# Designing a nanobody against IGFBP-5

The target is the thyroglobulin type-1 domain of human insulin-like growth factor-binding protein 5 (IGFBP-5).

Target sequence: QGPCRRHMEASLQELKASPRMVPRAVYLPNCDRKGFYKRKQCKPSRGRKRGICWCVDKYGMKLPGMEYVDGDFQC

Starting nanobody, numbered sequentially rather than by an antibody scheme: EVQLVESGGGLVQPGGSLTLSCAASGSISSINIMAWYRQAPGKKRELVAGITIVGVTYYMDSVKGRFTISRDNAKNSVYLQMNSLRAEDTAVYYCAAGNPLNPPDSYWGQGTLVTVSS

A model of the two together, with the target as the first chain:
């Protein structure tokens, strides 16, 4: 089981443990078919159609020199 | 702000063992993953092993069965037990910590050199 999939499962368990806080406040990671992090991670944002995005390696870490630039940077 | 301090690197013969330690301090409440990466001269930095806050571990293929990552949440520390070391394991090893859902929460240590040489 890849690290992104395990992160997603852990986030779902956390949501079950604290349902009274904020419904659906926990953002789930974007995983590929093998359970690793997609290089481009996005979350919803009011005021942006595509949300807010950033880049990670397949293990979920931001490497030096891997910077998000609005609209210009392809991971 | 999170600070990571690695220790435990050194010179070791092939087949030998080392234990790397990484202590985290500062604003650690947002950390979901701690991991070891390594970088050999002229190569890209690559994951060696990682561990999530819930204890789920993962390893690169070439170290499976030889390396073990562990975490002591009370001490905010992560350890990498490296056994059966090979020359190819020679690199600077970096401790990393972060939350993959928020890149500003990715933090890196200064690195500790591991040299495997006869």
């Amino acid at each position: 089981q890849g690290p992104c999939r395990r992160h997603m499962e852990a986030s779902l368990q956390e949501l079950k443990a604290s349902p009274r806080m904020v419904p659906r406040a926990v953002y789930l990671p974007n995983c590929d078919r093998k359970g690793f992090y997609k290089r481009k991670q996005c979350k919803p944002s009011r005021g942006r159609k595509r949300g807010i995005c950033w880049c990670v390696d397949k293990y979920g870490m931001k490497l030096p020199g891997m910077e998000y630039v609005d609209g210009d940077f392809q991971c | 702000e999170v600070q990571l301090v690695e220790s435990g690197g050194g010179l070791v013969q092939p087949g030998g063992s080392l234990t790397l330690s990484c202590a985290a301090s500062g604003s650690i409440s947002s950390i979901n993953i701690m991991a070891w990466y390594r970088q050999a001269p002229g190569k890209k930095r690559e994951l060696v092993a990682g561990i999530t806050i819930v204890g789920v571990t993962y390893y690169m293929d070439s170290v499976k069965g030889r390396f073990t990552i562990s975490r002591d949440n009370a001490k905010n520390s992560v350890y990498l037990q490296m056994n059966s070391l090979r020359a190819e394991d020679t690199a600077v090893y970096y401790c990393a910590a972060g939350n993959p859902l928020n890149p500003p929460d990715s933090y890196w240590g200064q690195g500790t050199l591991v040299t495997v040489s006869s």

All structures and binding outcomes here are computed predictions, not measurements.

## Phenylalanine in place of Asn32 and Ile33, threonine in place of Val56

What do two aromatic rings in CDR1 and a hydroxyl in CDR2 do?

Predicted binding improves, and this becomes the working design. The starting nanobody has no reliable placement, but now Phe33 rests against target Tyr59 and Met61, suitable partners for a nonpolar ring. Phe32 makes no lasting contact, and Thr56 only grazes target Gln1. No single change can take the credit.

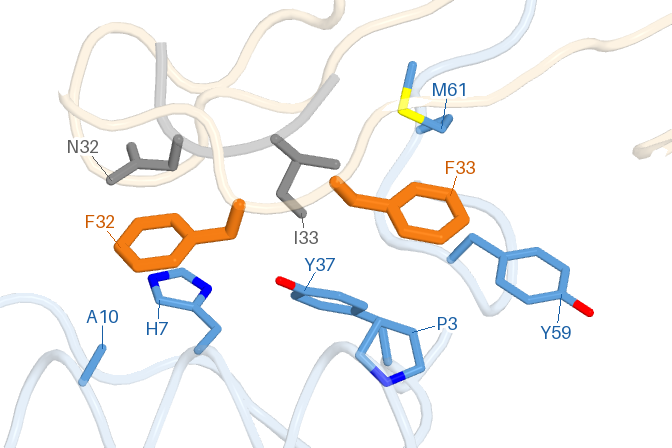
Phenylalanine in place of Asn32 and Ile33, with old side chains gray, new ones orange, and target residues, including His7, Tyr59 and Met61, blue. Each close-up shows one of several predicted models, with close polar atoms joined by dashes; only those that persist from model to model count as bonds in the text.

## Lysine in place of Pro100

Does a flexible, positive side chain here in CDR3 matter?

Predicted binding is about the same, so proline stays. Proline lies against target His7. In a different pose, lysine forms a salt bridge to target Glu14, and its backbone hydrogen-bonds to His7 and Ser11, without net benefit.

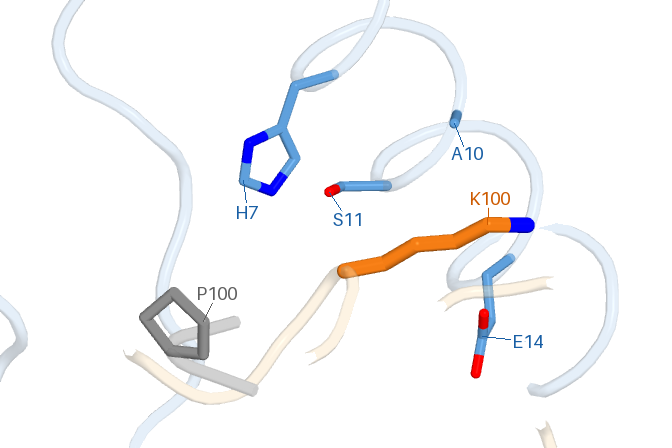
Lysine in place of Pro100 near target His7, Ser11 and Glu14, with the old binder overlaid on the new pose.

## Leucine in place of Phe33 and Pro104, tryptophan in place of Tyr107

How do these CDR1 and CDR3 changes fare together?

The modelled interaction gets far weaker, and all three are dropped. Phe33 had touched target Tyr59 and Met61, and Pro104 target Trp54, while Tyr107 had no steady partner. No dependable pose remains, perhaps because leucine cannot reproduce the fit of one or both rings.

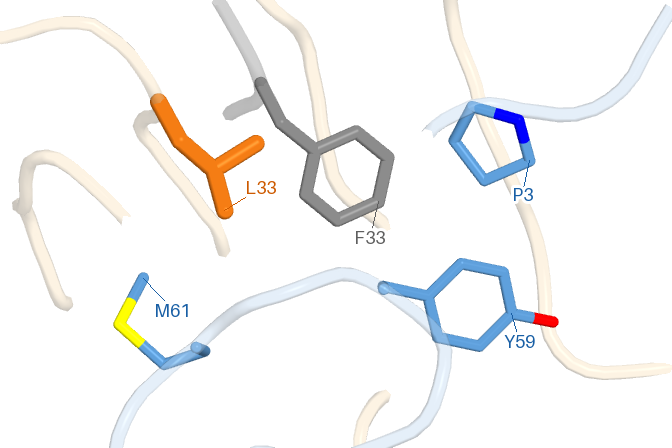
Leucine in place of Phe33, with target Pro3, Tyr59 and Met61.

## Threonine in place of Ile28, serine in place of Val54, arginine in place of Leu101

What follows when each CDR trades a hydrophobic residue for a polar one?

Predicted binding holds level, and none is kept. Position 28 still lacks a steady contact, and position 54 still brushes target Arg6. Arg101 leans on target His7, which leucine only skimmed, while contacts elsewhere come and go.

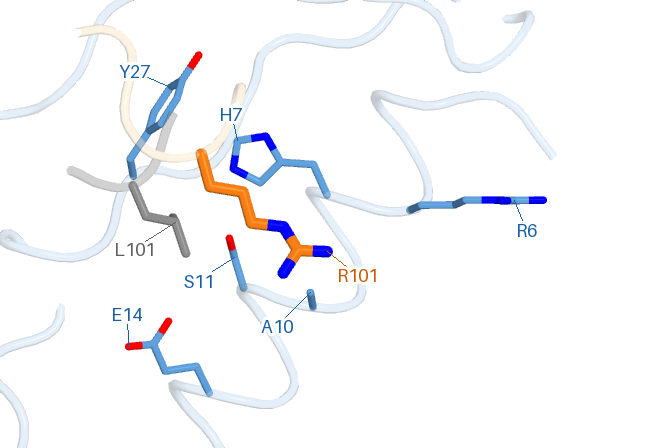
Arginine in place of Leu101, with target His7, Ser11, Glu14 and Tyr27.

## Glycine in place of Val54

What does removing this CDR2 side chain do?

The modelled interaction is essentially unchanged, so valine stays. A faint contact with target Arg6 disappears and the pose shifts, trading contacts elsewhere. Valine seems to contribute little.

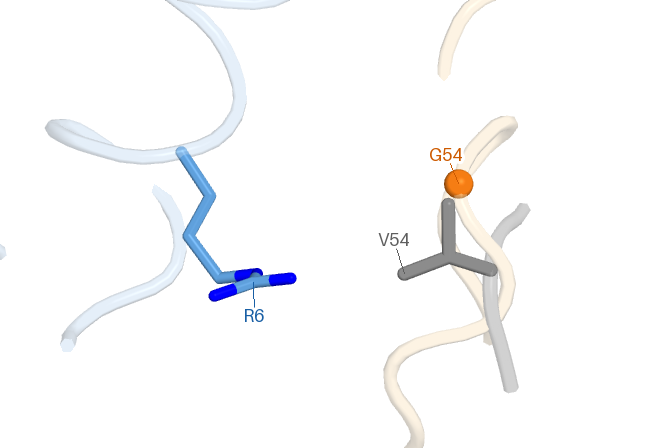
Glycine in place of Val54, with target Arg6.

## Asparagine in place of Phe32, glutamine in place of Leu101, phenylalanine in place of Pro104

What comes of one reversion in CDR1 and two changes in CDR3?

The nanobody is predicted to bind worse, and the set is discarded. It loses its reliable placement. Of the old residues, only Pro104 had a firm contact, with target Trp54. Its rigid ring may also shape the loop, making its loss a plausible but unisolated cause.

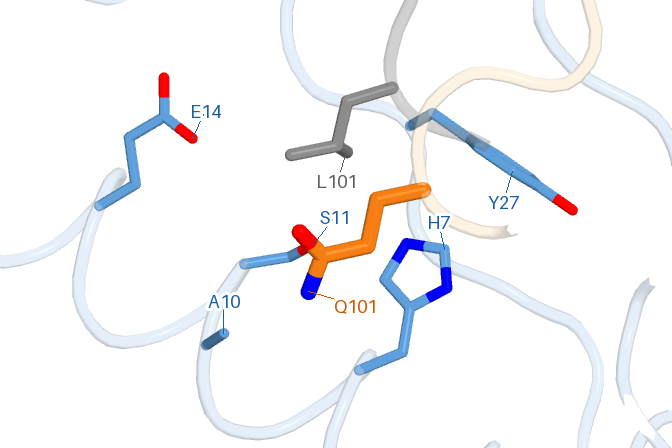
Glutamine in place of Leu101, with target His7, Ser11, Glu14 and Tyr27.

## Leucine in place of Tyr58, glutamine in place of Asp105, tryptophan in place of Ser106

How does the design respond to this CDR2 and CDR3 combination?

Predicted binding is greatly reduced, so the working design stands. Tyr58 had hydrogen-bonded to the backbone of target Gln1 and nestled against Pro3, Phe36 and Tyr59. Ser106 had bonded to the backbone of target Lys62, while Asp105 had no steady partner. Lost hydrogen bonds or tryptophan's bulk could be responsible, but there is no trustworthy new pose to inspect.

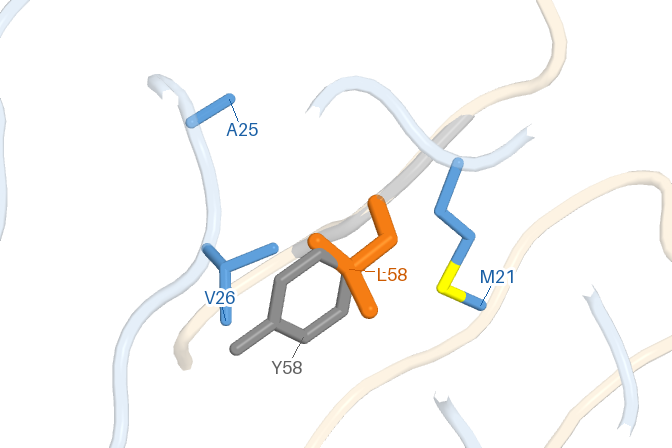
Leucine in place of Tyr58, with target Met21, Ala25 and Val26 and the old binder overlaid on the new pose.

## Tyrosine in place of Leu101

Does a hydroxyl-bearing ring here in CDR3 make a difference?

Predicted binding hardly moves, and leucine is retained. Tyrosine hydrogen-bonds to target Glu14, which leucine only brushed. The bond may merely repay the cost of taking both groups away from water.

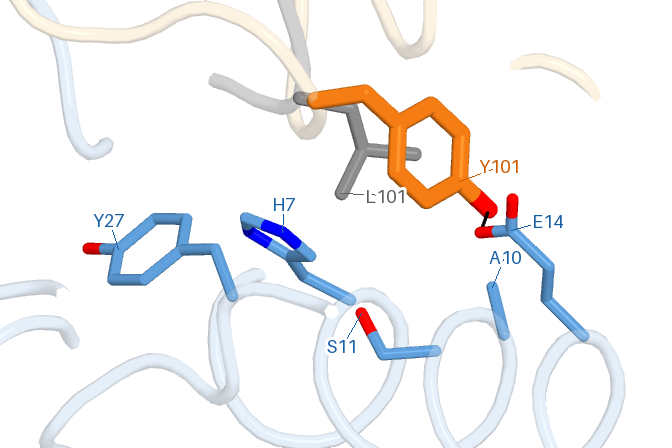
Tyrosine in place of Leu101, with target His7, Glu14 and Tyr27.

## Arginine in place of Gly98

What happens when this CDR3 position gains a long side chain?

The design is predicted to bind more tightly, and arginine is carried forward. Glycine scarcely reached target Met61. Arginine lies along target Tyr37, Gly60 and Met61, hydrogen-bonding to His7, Tyr37 and the backbones of Tyr59 and Gly60. It probably fills space that glycine left empty.

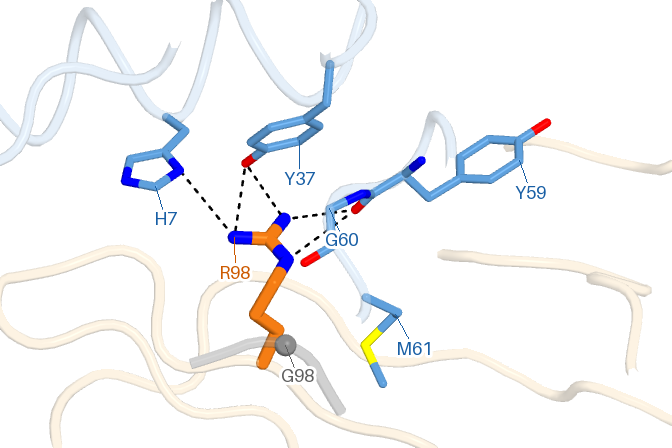
Arginine in place of Gly98, with target His7, Tyr37, Tyr59, Gly60 and Met61.

## Arginine in place of Asn102

What about a second arginine in CDR3?

The modelled interaction gets stronger, and the change joins the working design. Asparagine's hydrogen bonds to target Lys43 and the Ala25 backbone give way to a salt bridge with Glu14. Arginine's reach toward polar partners may explain the gain, though other contacts also rearrange.

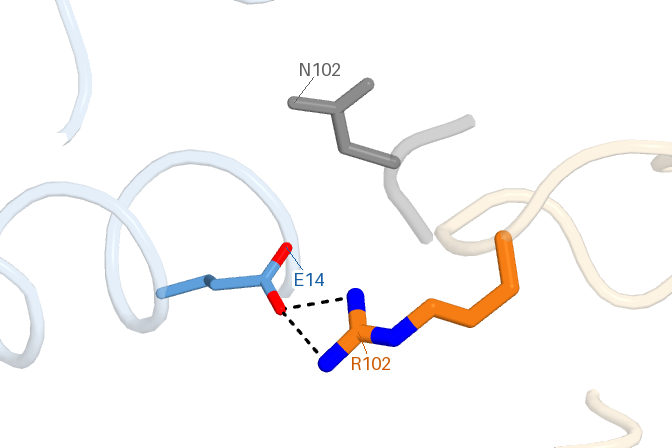
Arginine in place of Asn102 near target Glu14, with the old binder overlaid on the new pose.

## Glutamine in place of Val54

How does an amide fare at this CDR2 position?

Predicted binding is effectively unchanged, so valine remains. Valine by now rests against target Arg6, and glutamine adds a hydrogen bond to it. Meanwhile, binder Arg98 loses its bond to target Tyr37, possibly offsetting that gain.

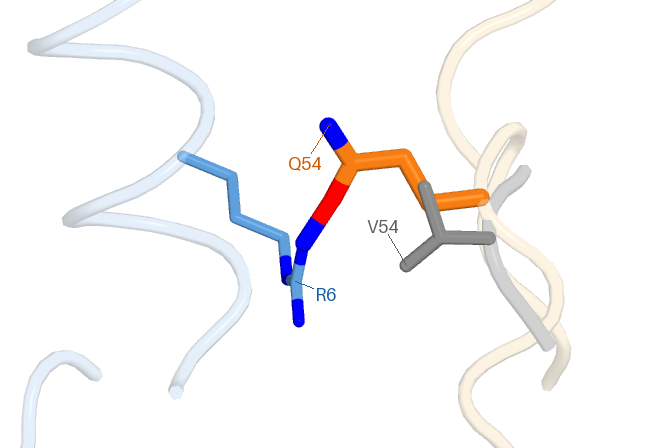
Glutamine in place of Val54, with target Arg6.

## Leucine in place of Ile31 and Arg98, lysine in place of Pro100

What results from moving a positive charge along CDR3, alongside a conservative CDR1 change?

The combination is predicted to strengthen binding, and all three are kept. Leu98 gives up arginine's hydrogen bonds but still covers target Gly60 and Met61. Lys100 preserves the contact with target His7 and adds a salt bridge to Glu14. Position 31 has no steady contact either way. Lysine alone was neutral in an earlier round, so context may matter, and the credit cannot be divided.

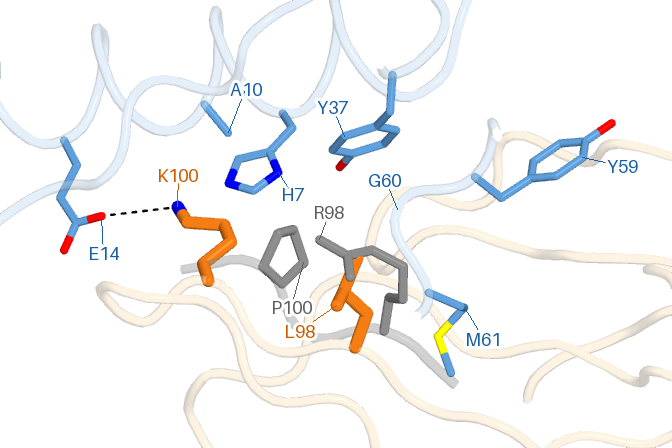
Leucine in place of Arg98 and lysine in place of Pro100, with target His7, Glu14, Gly60 and Met61.

## Serine in place of Leu98

What does a small polar residue do at this CDR3 site?

The nanobody is predicted to bind far more weakly, so leucine stays. Serine touches target Met61 but not Gly60. Binder Phe32 also loses target Arg6 and His7, and Phe33 shifts from target Tyr59 to Met61. Taken with glycine and arginine, this suggests that position 98 needs bulk.

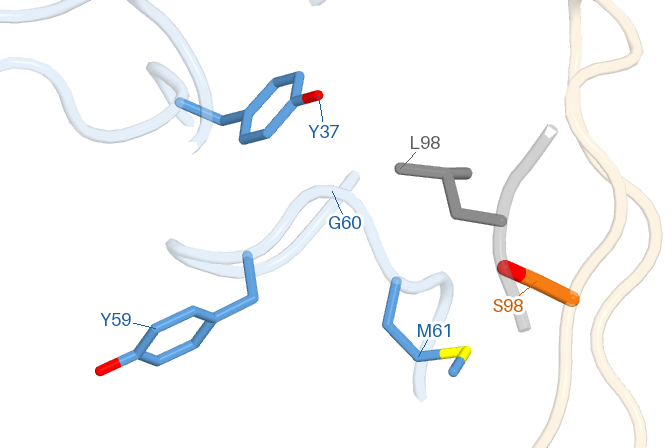
Serine in place of Leu98, with target Tyr37, Gly60 and Met61.

## Valine in place of Arg102

How does a short, branched side chain compare here in CDR3?

Predicted binding is reduced, and arginine is retained. In the current working design, Arg102 lies against target Tyr27 and Lys43, despite the latter's like charge, and hydrogen-bonds to the backbones of Arg24 and Val26. Valine touches target Ala25 and Tyr27, but its side chain cannot make those bonds, a likely cost.

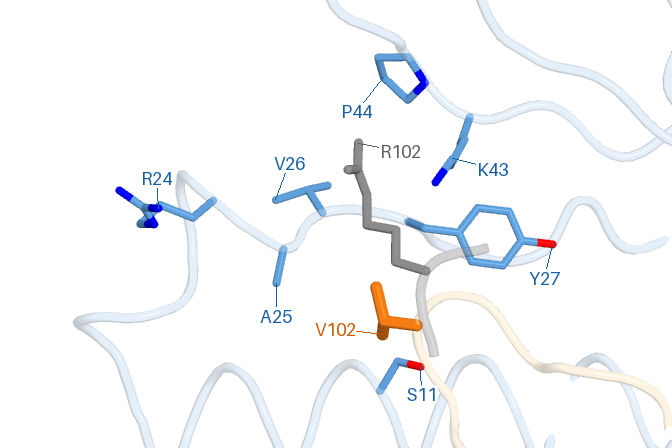
Valine in place of Arg102, with target Arg24, Ala25, Val26 and Tyr27.

## Phenylalanine in place of Arg102

And a large aromatic ring at the same position?

This too is predicted to weaken binding and is dropped. The ring meets target Tyr27, Lys43, Ile52 and Trp54, but the backbone bonds vanish, as does the salt bridge from binder Lys100 to target Glu14. Nonpolar contact apparently cannot make up the difference.

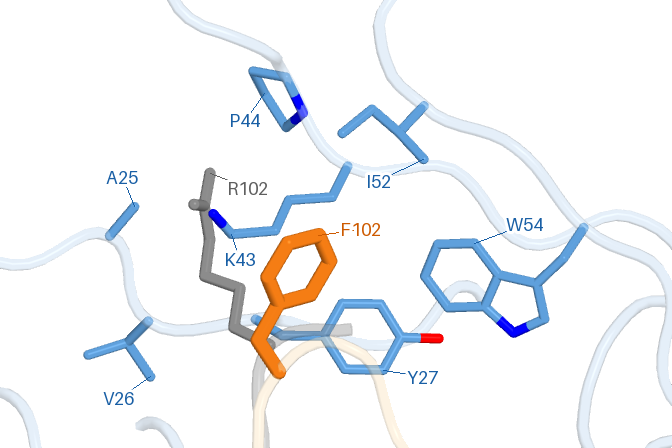
Phenylalanine in place of Arg102, with target Tyr27, Lys43, Ile52 and Trp54.

## Histidine in place of Ser106

What is the effect of a larger polar residue near CDR3's base?

The modelled interaction gets weaker, so serine stays. Both residues touch target Met61, but histidine rests on Lys62 without serine's hydrogen bond to its backbone. Binder Phe32 also loses target Arg6 and His7. A small hydroxyl group seems to fit better.

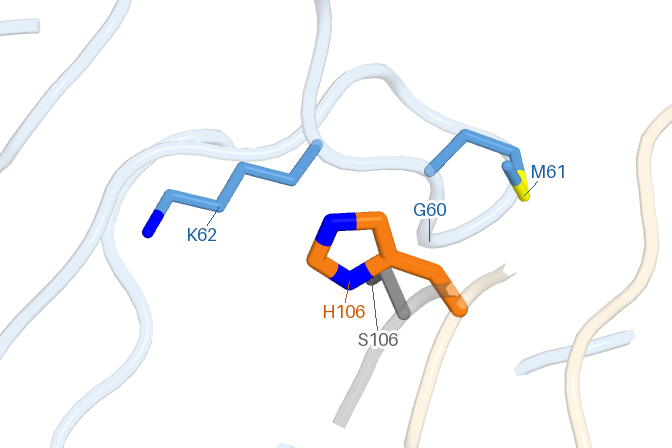
Histidine in place of Ser106, with target Gly60, Met61 and Lys62.

## The resulting design and what the target favors

The best design overall is: EVQLVESGGGLVQPGGSLTLSCAASGSISSLFFMAWYRQAPGKKRELVAGITIVGTTYYMDSVKGRFTISRDNAKNSVYLQMNSLRAEDTAVYYCAALNKLRPPDSYWGQGTLVTVSS

It differs from the start by Leu31, Phe32, Phe33, Thr56, Leu98, Lys100 and Arg102. It is predicted to bind far better, with moderate confidence in the modelled interface.

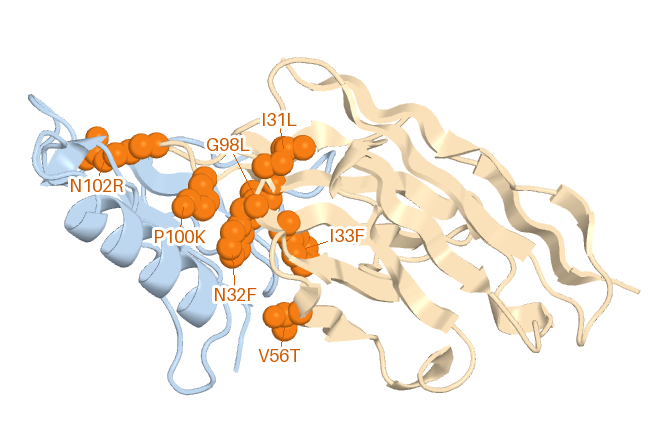
The whole final complex, with the target pale blue, the binder pale orange and side chains that differ from the start as orange spheres.

The predictions favor hydrophobic cover over the target stretch from Tyr59 to Pro64, supplied by binder Phe33 and Leu98 with framework Tyr37, Leu47 and Trp108. Along the target helix, they favor a mixed surface: binder Phe32 against Arg6 and His7, Thr56 bonded to Arg6, and positive Lys100 paired with Glu14. They also favor side chains that hydrogen-bond to the target backbone, namely Tyr58, Arg102 and Ser106, while binder Pro103 and Pro104 rest on target Trp54.

Single changes support these preferences most clearly at binder positions 98, 102 and 106. The predictions argue against a small residue at 98, a nonpolar one at 102 or a bulky one at 106 and, less certainly, against replacing Phe33, Tyr58 or Pro104. Positions 54 and 101 tolerate variety, but an extra hydrogen bond there brings no predicted gain.